# Interface edits in a minibinder against an osmotin thaumatin-like protein

The target is an osmotin thaumatin-like protein from Ceratobasidiaceae. Its site combines strands and loops bearing acidic, aromatic and small nonpolar side chains. Every structure and binding outcome here comes from computation, not experiment.

Target sequence: MRFISVITSFALVAGVQAAHQITLRNNCGFAVGLKLSNWPGHPAYTGPALGTLNAKSSKTVNVPNGWDGRICDAAGGCGGGDCYGKCSMTEFNMDANGLNYYDISNIQAYTVPQKIESGCGSVTCTSPSCPCDQAYGIGNTAGTCPGSSTPDRPVRACGQPNFTIIYCP

Starting binder, 68 residues: DEIALLTLRLLRRMKLGYDAFNPEKKALFAKISAGEIKTAEELKEVRKVFSSFPEIAEALDELIEAVQ

Predicted complex (target, then binder):
Amino acid sequence: MRFISVITSFALVAGVQAAHQITLRNNCGFAVGLKLSNWPGHPAYTGPALGTLNAKSSKTVNVPNGWDGRICDAAGGCGGGDCYGKCSMTEFNMDANGLNYYDISNIQAYTVPQKIESGCGSVTCTSPSCPCDQAYGIGNTAGTCPGSSTPDRPVRACGQPNFTIIYCP
Amino acid sequence: DEIALLTLRLLRRMKLGYDAFNPEKKALFAKISAGEIKTAEELKEVRKVFSSFPEIAEALDELIEAVQ
Repeated sequence: MRFISVITSFALVAGVQAAHQITLRNNCGFAVGLKLSNWPGHPAYTGPALGTLNAKSSKTVNVPNGWDGRICDAAGGCGGGDCYGKCSMTEFNMDANGLNYYDISNIQAYTVPQKIESGCGSVTCTSPSCPCDQAYGIGNTAGTCPGSSTPDRPVRACGQPNFTIIYCP
Repeated sequence: DEIALLTLRLLRRMKLGYDAFNPEKKALFAKISAGEIKTAEELKEVRKVFSSFPEIAEALDELIEAVQ
């Protein structure tokens, strides 16, 4: 028999082939409530809600290839599950023309210090006034830095598949 | 890649206004995000729909310039 069962066996690794692992590490002395929100037009995360990440603990989630979404803290005035309101967030556009795009965004609020580590480097924002190329600042929708009109300075791209988000880095 | 970065910029500006979109605008967001709208001609039609959102219209103009 030609390996139709081999083809079927390959399909059983769909969870392993969920391509992007995001590790969420809470180095804070307090629990961080978390929400994940999918943007439409791309494969969605459909797993369990992220829930609360206890102080000094970690968890890992997998998002599908092509995922476009964000992870925000559930503190403050975040809207019901879509990361709208007074929350800081990390944003991801996976597998966009062969690269994974990511950033820290405090446009709506600064609520929890954050760092994103990728296979290509990191971005870190631990205050509302962190460097303009490390996170979108409060109200800075264009993502510019002083003295330049170049937008989206905080956005990074990396071909490596996995990421770590650190709260209170 | 300039087109990829301009597309991310457009989508980011759309995401900030998304809750105010009617169903037509939300559907266009999903299509652009999925890569279903790519040509200057298609983007110009989207531009008409978003004329009342200046920051989105500006991002569309930049992307249109880059793809034609």

Helix 1 of the binder makes most of the starting contacts, including salt bridges to target D68, E91, D103 and D152. Helix 2 lies against the target loop from W39 to H42. All edits are to the binder.

## Helix 1 and the acidic site

Trial 1 changes L to A at position 8, Y to T at position 18 and E to D at position 55. The variant is predicted to bind less tightly than the running best, here the starting design. Originally, binder L8 rests on target Y101, Y18 lies against target W39 and P40, and E55 in helix 4 grazes target T141. The variant cannot be placed reliably. Smaller side chains plausibly give up packing, but no single edit can be blamed.

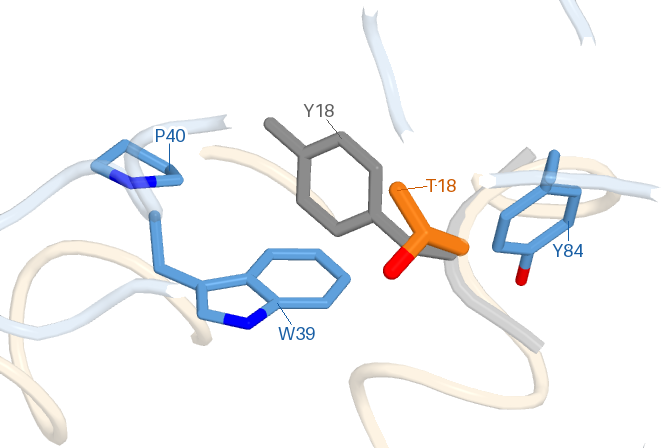
Y to T at position 18 near target W39, P40 and Y84, overlaid on the earlier pose, with the old side chain gray, the new one orange and target residues blue. Here and below, any dashes link polar atoms that lie close in one sampled model; the discussion ignores those that don't recur across predictions.

Trial 2 changes L to V at position 5, R to K at position 12 and G to K at position 17. The predicted hold is neither tighter nor looser, and the starting design stays. Binder K12 keeps arginine's salt bridge to target E91 and its packing against Y136, but lacks the D103 bridge and the Y136 hydrogen bond. Retaining the charge may suffice here. Neither V5 nor K17 makes lasting contact with the target.

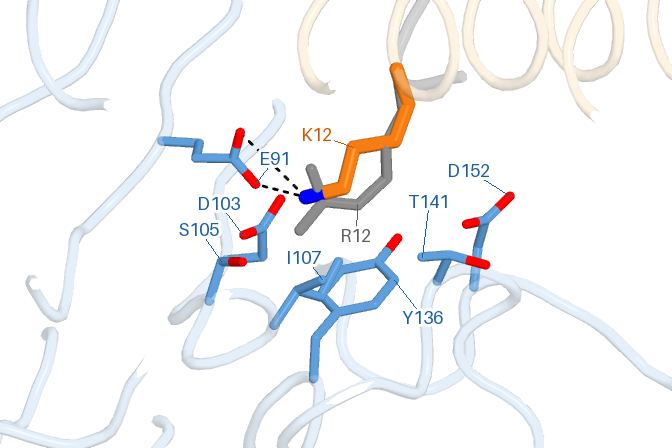
R to K at position 12, with target E91, D103 and Y136 among the surrounding residues.

Trial 3 changes L to F at position 8, which is predicted to harm binding. Leucine sits against target Y101, whereas the variant has no dependable placement. Although two aromatic rings can pack well, the larger, stiffer phenylalanine may not fit this spot.

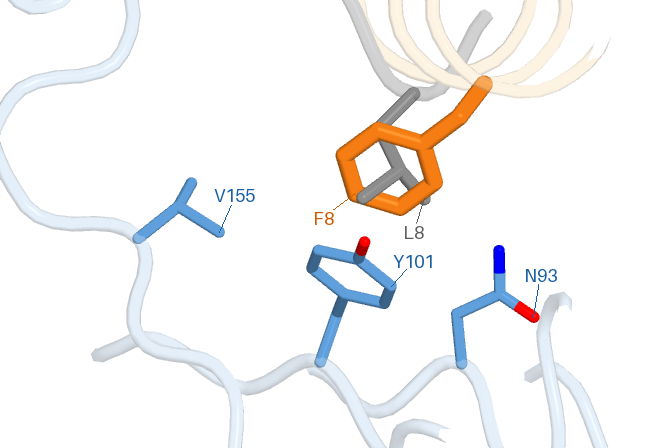
L to F at position 8 beside target N93, Y101 and V155.

Trial 4 changes L to R at position 16, A to R at position 34 and K to R at position 44. Predicted binding far surpasses that of the running best, and all three edits carry forward. Binder R16 keeps leucine's contacts with target I107 and T141, adding salt bridges to E91 and D103 and a hydrogen bond to Y136. Arginine's long stem and charged tip suit such a mixed nonpolar and acidic patch.

The pose shifts, and binder R12 gives up its bonds to target E91 and Y136 to lie against D152 and V155. Binder R34 only skims target P40 and G41, and R44 in helix 3 has no stable partner. R16 is therefore the likeliest contributor, though it is not tested alone.

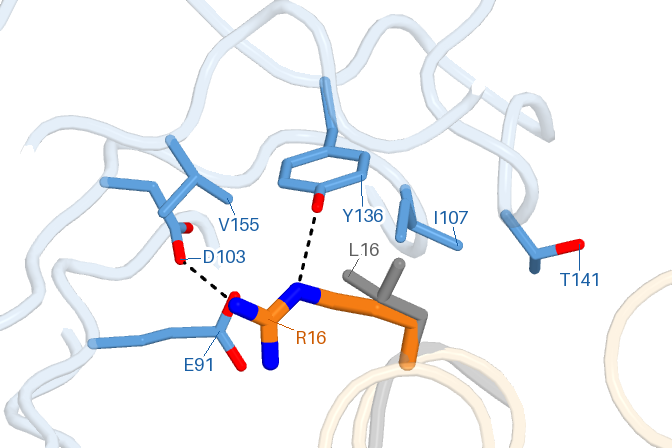
L to R at position 16 near target E91, D103, I107 and Y136, with the old binder overlaid on the new pose.

## Helix 1 along target N97, Y101 and D152

Trial 5 changes L to A at position 8 alone. The modelled complex is far less tight than with the running best. Leucine spans target A96 and Y101, while alanine holds neither, suggesting that this position needs nonpolar reach. Binder L5 also loses target N97, and binder R13 loses target P151 and D152.

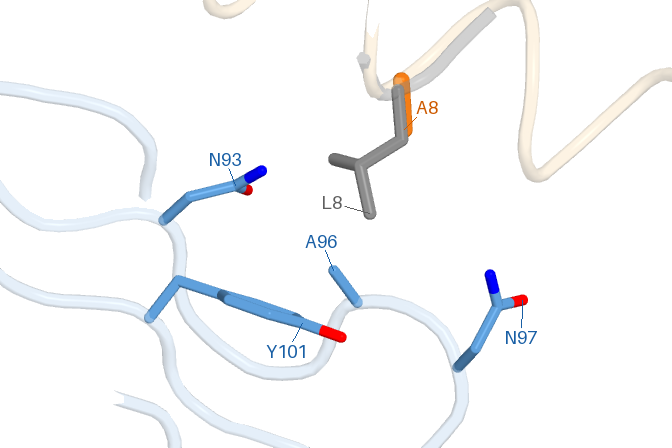
L to A at position 8 beside target N93, A96, N97 and Y101.

Trial 6 changes R to F at position 12. The predicted hold is far looser. The ring leans on target Y101 instead of D152 and V155, and binder R13 loses its salt bridge to D152. An uncharged ring seems a poor match for this acidic loop.

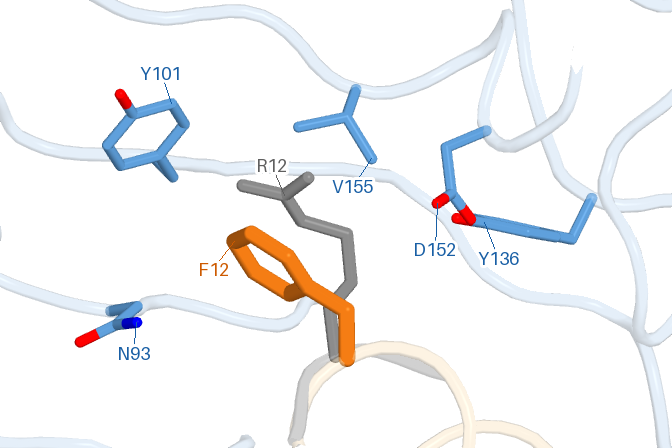
R to F at position 12 near target Y101, D152 and V155.

Trial 7 changes L to F at position 5, which is inconsequential for predicted binding and is not kept. Phenylalanine only brushes target N97, where leucine nestled, while the backbone of binder A4 gains a hydrogen bond to it. The two effects may offset each other.

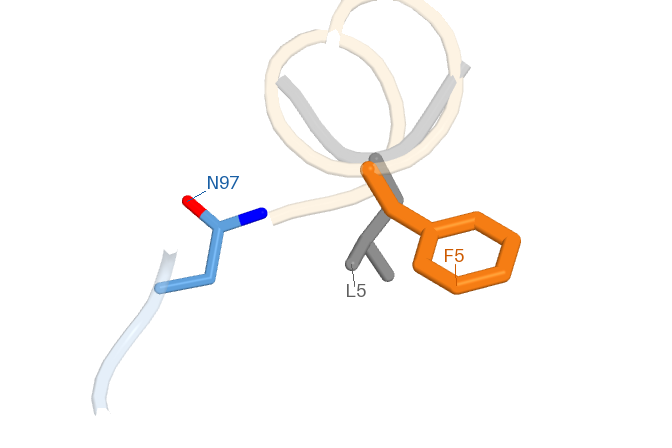
L to F at position 5 beside target N97.

Trial 8 changes R to S at position 12, R to E at position 16 and S to Q at position 33. Predicted binding trails the running best by far, and no reliable pose emerges. Glutamate at 16 would face target E91 and D103, so repulsion is plausible. However, the edits also replace R12 against target D152 and S33, which hydrogen-bonds to the backbone of target P40.

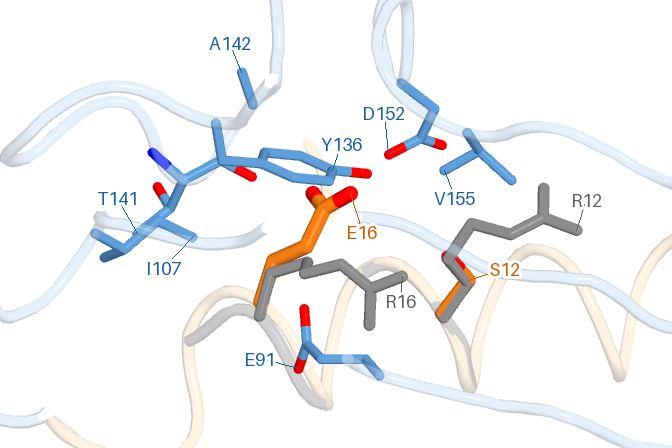
R to E at position 16 and R to S at position 12 near target E91, Y136 and D152, overlaid on the earlier pose.

Trial 9 changes A to D at position 4, K to I at position 15 and R to F at position 16. The variant is expected to bind far less tightly than the running best, and its placement is uncertain. Binder A4 only grazes target N97, but K15 pairs with target D68 and R16 with target E91 and D103. Nonpolar replacements cannot form these salt bridges, which may explain the loss.

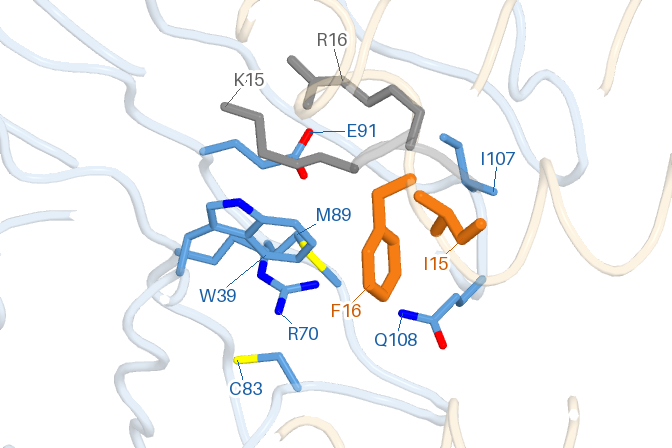
R to F at position 16 and K to I at position 15 near target W39, E91 and I107.

Trial 10 changes L to E at position 5. The computed hold is about the same, so leucine stays. A hydrogen bond to target N97 replaces packing against it, suggesting that polar and nonpolar contacts serve similarly here.

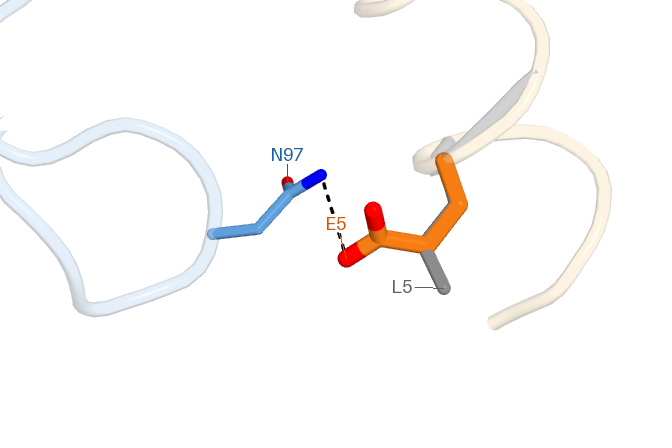
L to E at position 5 beside target N97.

Trial 11 changes R to H at position 12, which is predicted to be very harmful to binding. Histidine hydrogen-bonds to target Y136 and D152 but loses V155, and binder R16 loses its bridge to target D103. The new bonds apparently do not make up for arginine's length and charge.

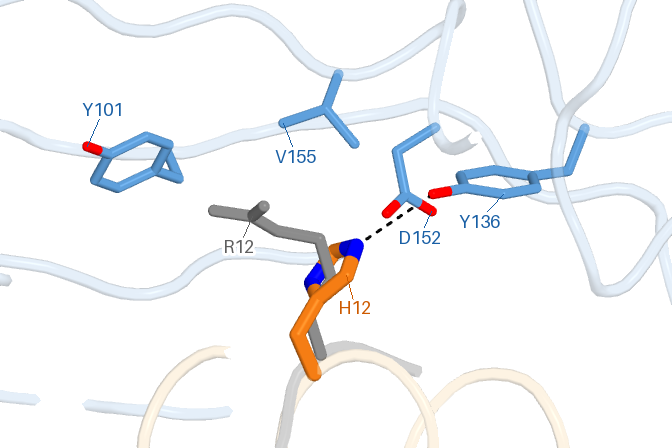
R to H at position 12 among target Y101, Y136, D152 and V155.

## Helix 2 and the surface around target W39

Trial 12 changes K to Q at position 25. Predicted binding surpasses that of the running best, and the edit carries forward. Neither side chain at this helix 2 position contacts the target consistently. Elsewhere, binder L5 moves from target N97 to Y101, binder R9 and Y18 gain target P151 and P40 respectively, and binder R13 loses target P151 and D152. The effect appears indirect, and the contacts do not clearly explain it.

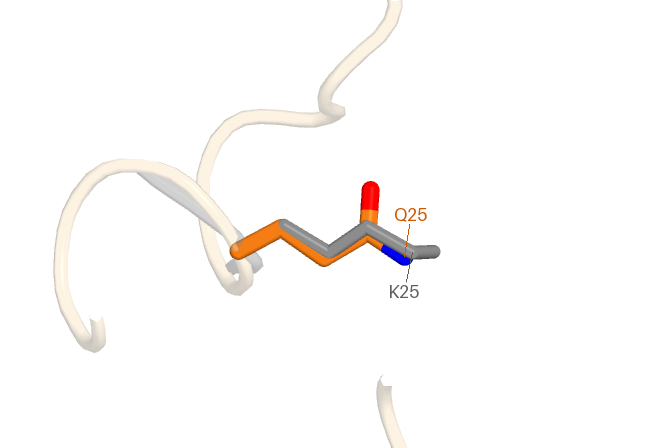
K to Q at position 25, with the old binder overlaid on the new pose and no target residue near enough to draw.

Trial 13 changes Y to I at position 18, D to F at position 19 and R to Y at position 34. The modelled complex is far less tight than with the running best. Binder I18 keeps target W39 but loses P40, as binder A30 also does. Binder F19 extends beyond target Y84 to I107, Q108 and T141, while binder Y34 adds target P40. The added packing brings no net benefit, and the edits' separate effects are unknown.

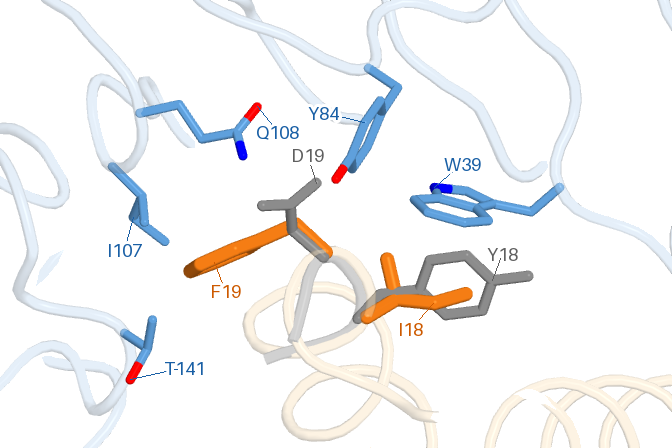
D to F at position 19 and Y to I at position 18 near target W39, Y84 and I107, with the old binder overlaid on the new pose.

Trial 14 changes R to E at position 16, Y to K at position 18 and E to D at position 55. The predicted hold is far looser, with no trustworthy pose. In the running best, R16 pairs with target E91, Y18 covers target W39 and P40, and E55 hydrogen-bonds to target T141. Charge reversal at 16 is again a suspect, though again not isolated.

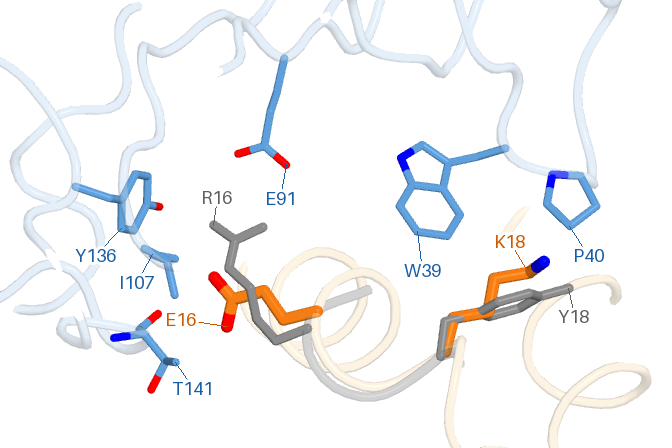
R to E at position 16 and Y to K at position 18 near target W39, P40 and E91, overlaid on the earlier pose.

## The N-terminal turns of helix 1

Trial 15 changes L to P at position 5, which is predicted to harm binding greatly. Leucine's contact with target Y101 gives way to a faint one with N97, and binder R9 and Y18 lose target P151 and P40. Since other replacements here are tolerated in earlier designs, proline probably disturbs the helix, having no backbone NH to donate.

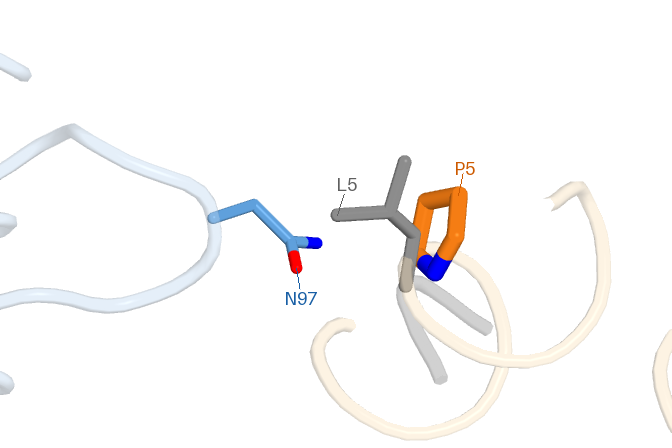
L to P at position 5 beside target N97, with the old binder overlaid on the new pose.

Trial 16 changes R to H at position 12, now alongside Q25. Computed binding falls far behind the running best. Histidine hydrogen-bonds to target Y136 and D152 and this time keeps V155, but arginine's salt bridge to D152 is gone and the pose shifts. Losing V155 thus seems unlikely to be the whole explanation for trial 11.

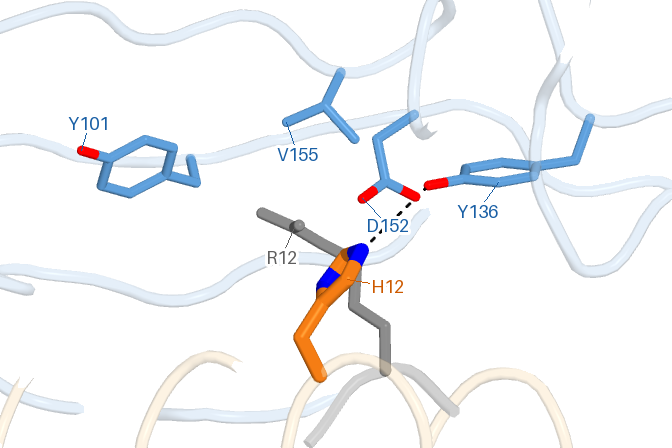
R to H at position 12 beside target Y101, Y136, D152 and V155.

Trial 17 changes L to M at position 8, R to I at position 12 and G to F at position 17. The variant is predicted to bind far less tightly than the running best. Binder M8 keeps target Y101 but loses A96. Binder I12 touches target D152 without a salt bridge and loses V155, while position 17 still finds no lasting partner. Earlier single edits make both 8 and 12 plausible causes.

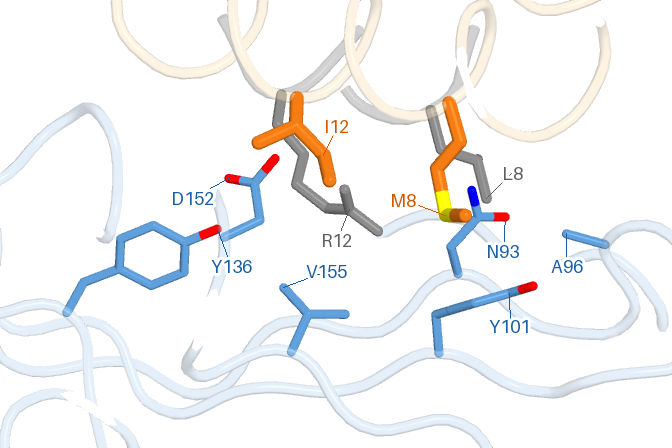
R to I at position 12 and L to M at position 8 near target A96, Y101, D152 and V155.

## The whole interface

The overall best is the trial 12 design, which carries R16, Q25, R34 and R44. Its interface is modelled with confidence, and its predicted binding is far better than the start's.

Final sequence: DEIALLTLRLLRRMKRGYDAFNPEQKALFAKISRGEIKTAEELREVRKVFSSFPEIAEALDELIEAVQ

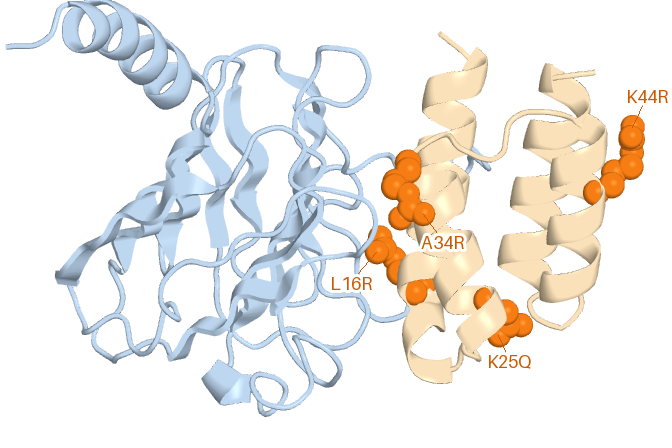
The final complex, with the target pale blue, the binder pale orange and side chains that differ from the start as orange spheres.

The predictions favor a helix that presents long, positive side chains to the target's acids: R12 at target D152, R16 between target E91 and I107 and, on less direct evidence, K15 at target D68. They also favor leucine at position 8 against target A96 and Y101. Positions 8 and 12 have the clearest support from single edits. Binder Y18 and F29 supply aromatic cover for target W39 and P40, and binder S33 hydrogen-bonds to target H42, though none is tested alone.

Position 5 accepts varied side chains, but the predictions disfavor proline there. They also disfavor alanine or phenylalanine at 8, histidine or phenylalanine at 12, and combinations that remove or reverse the positive charge at 16.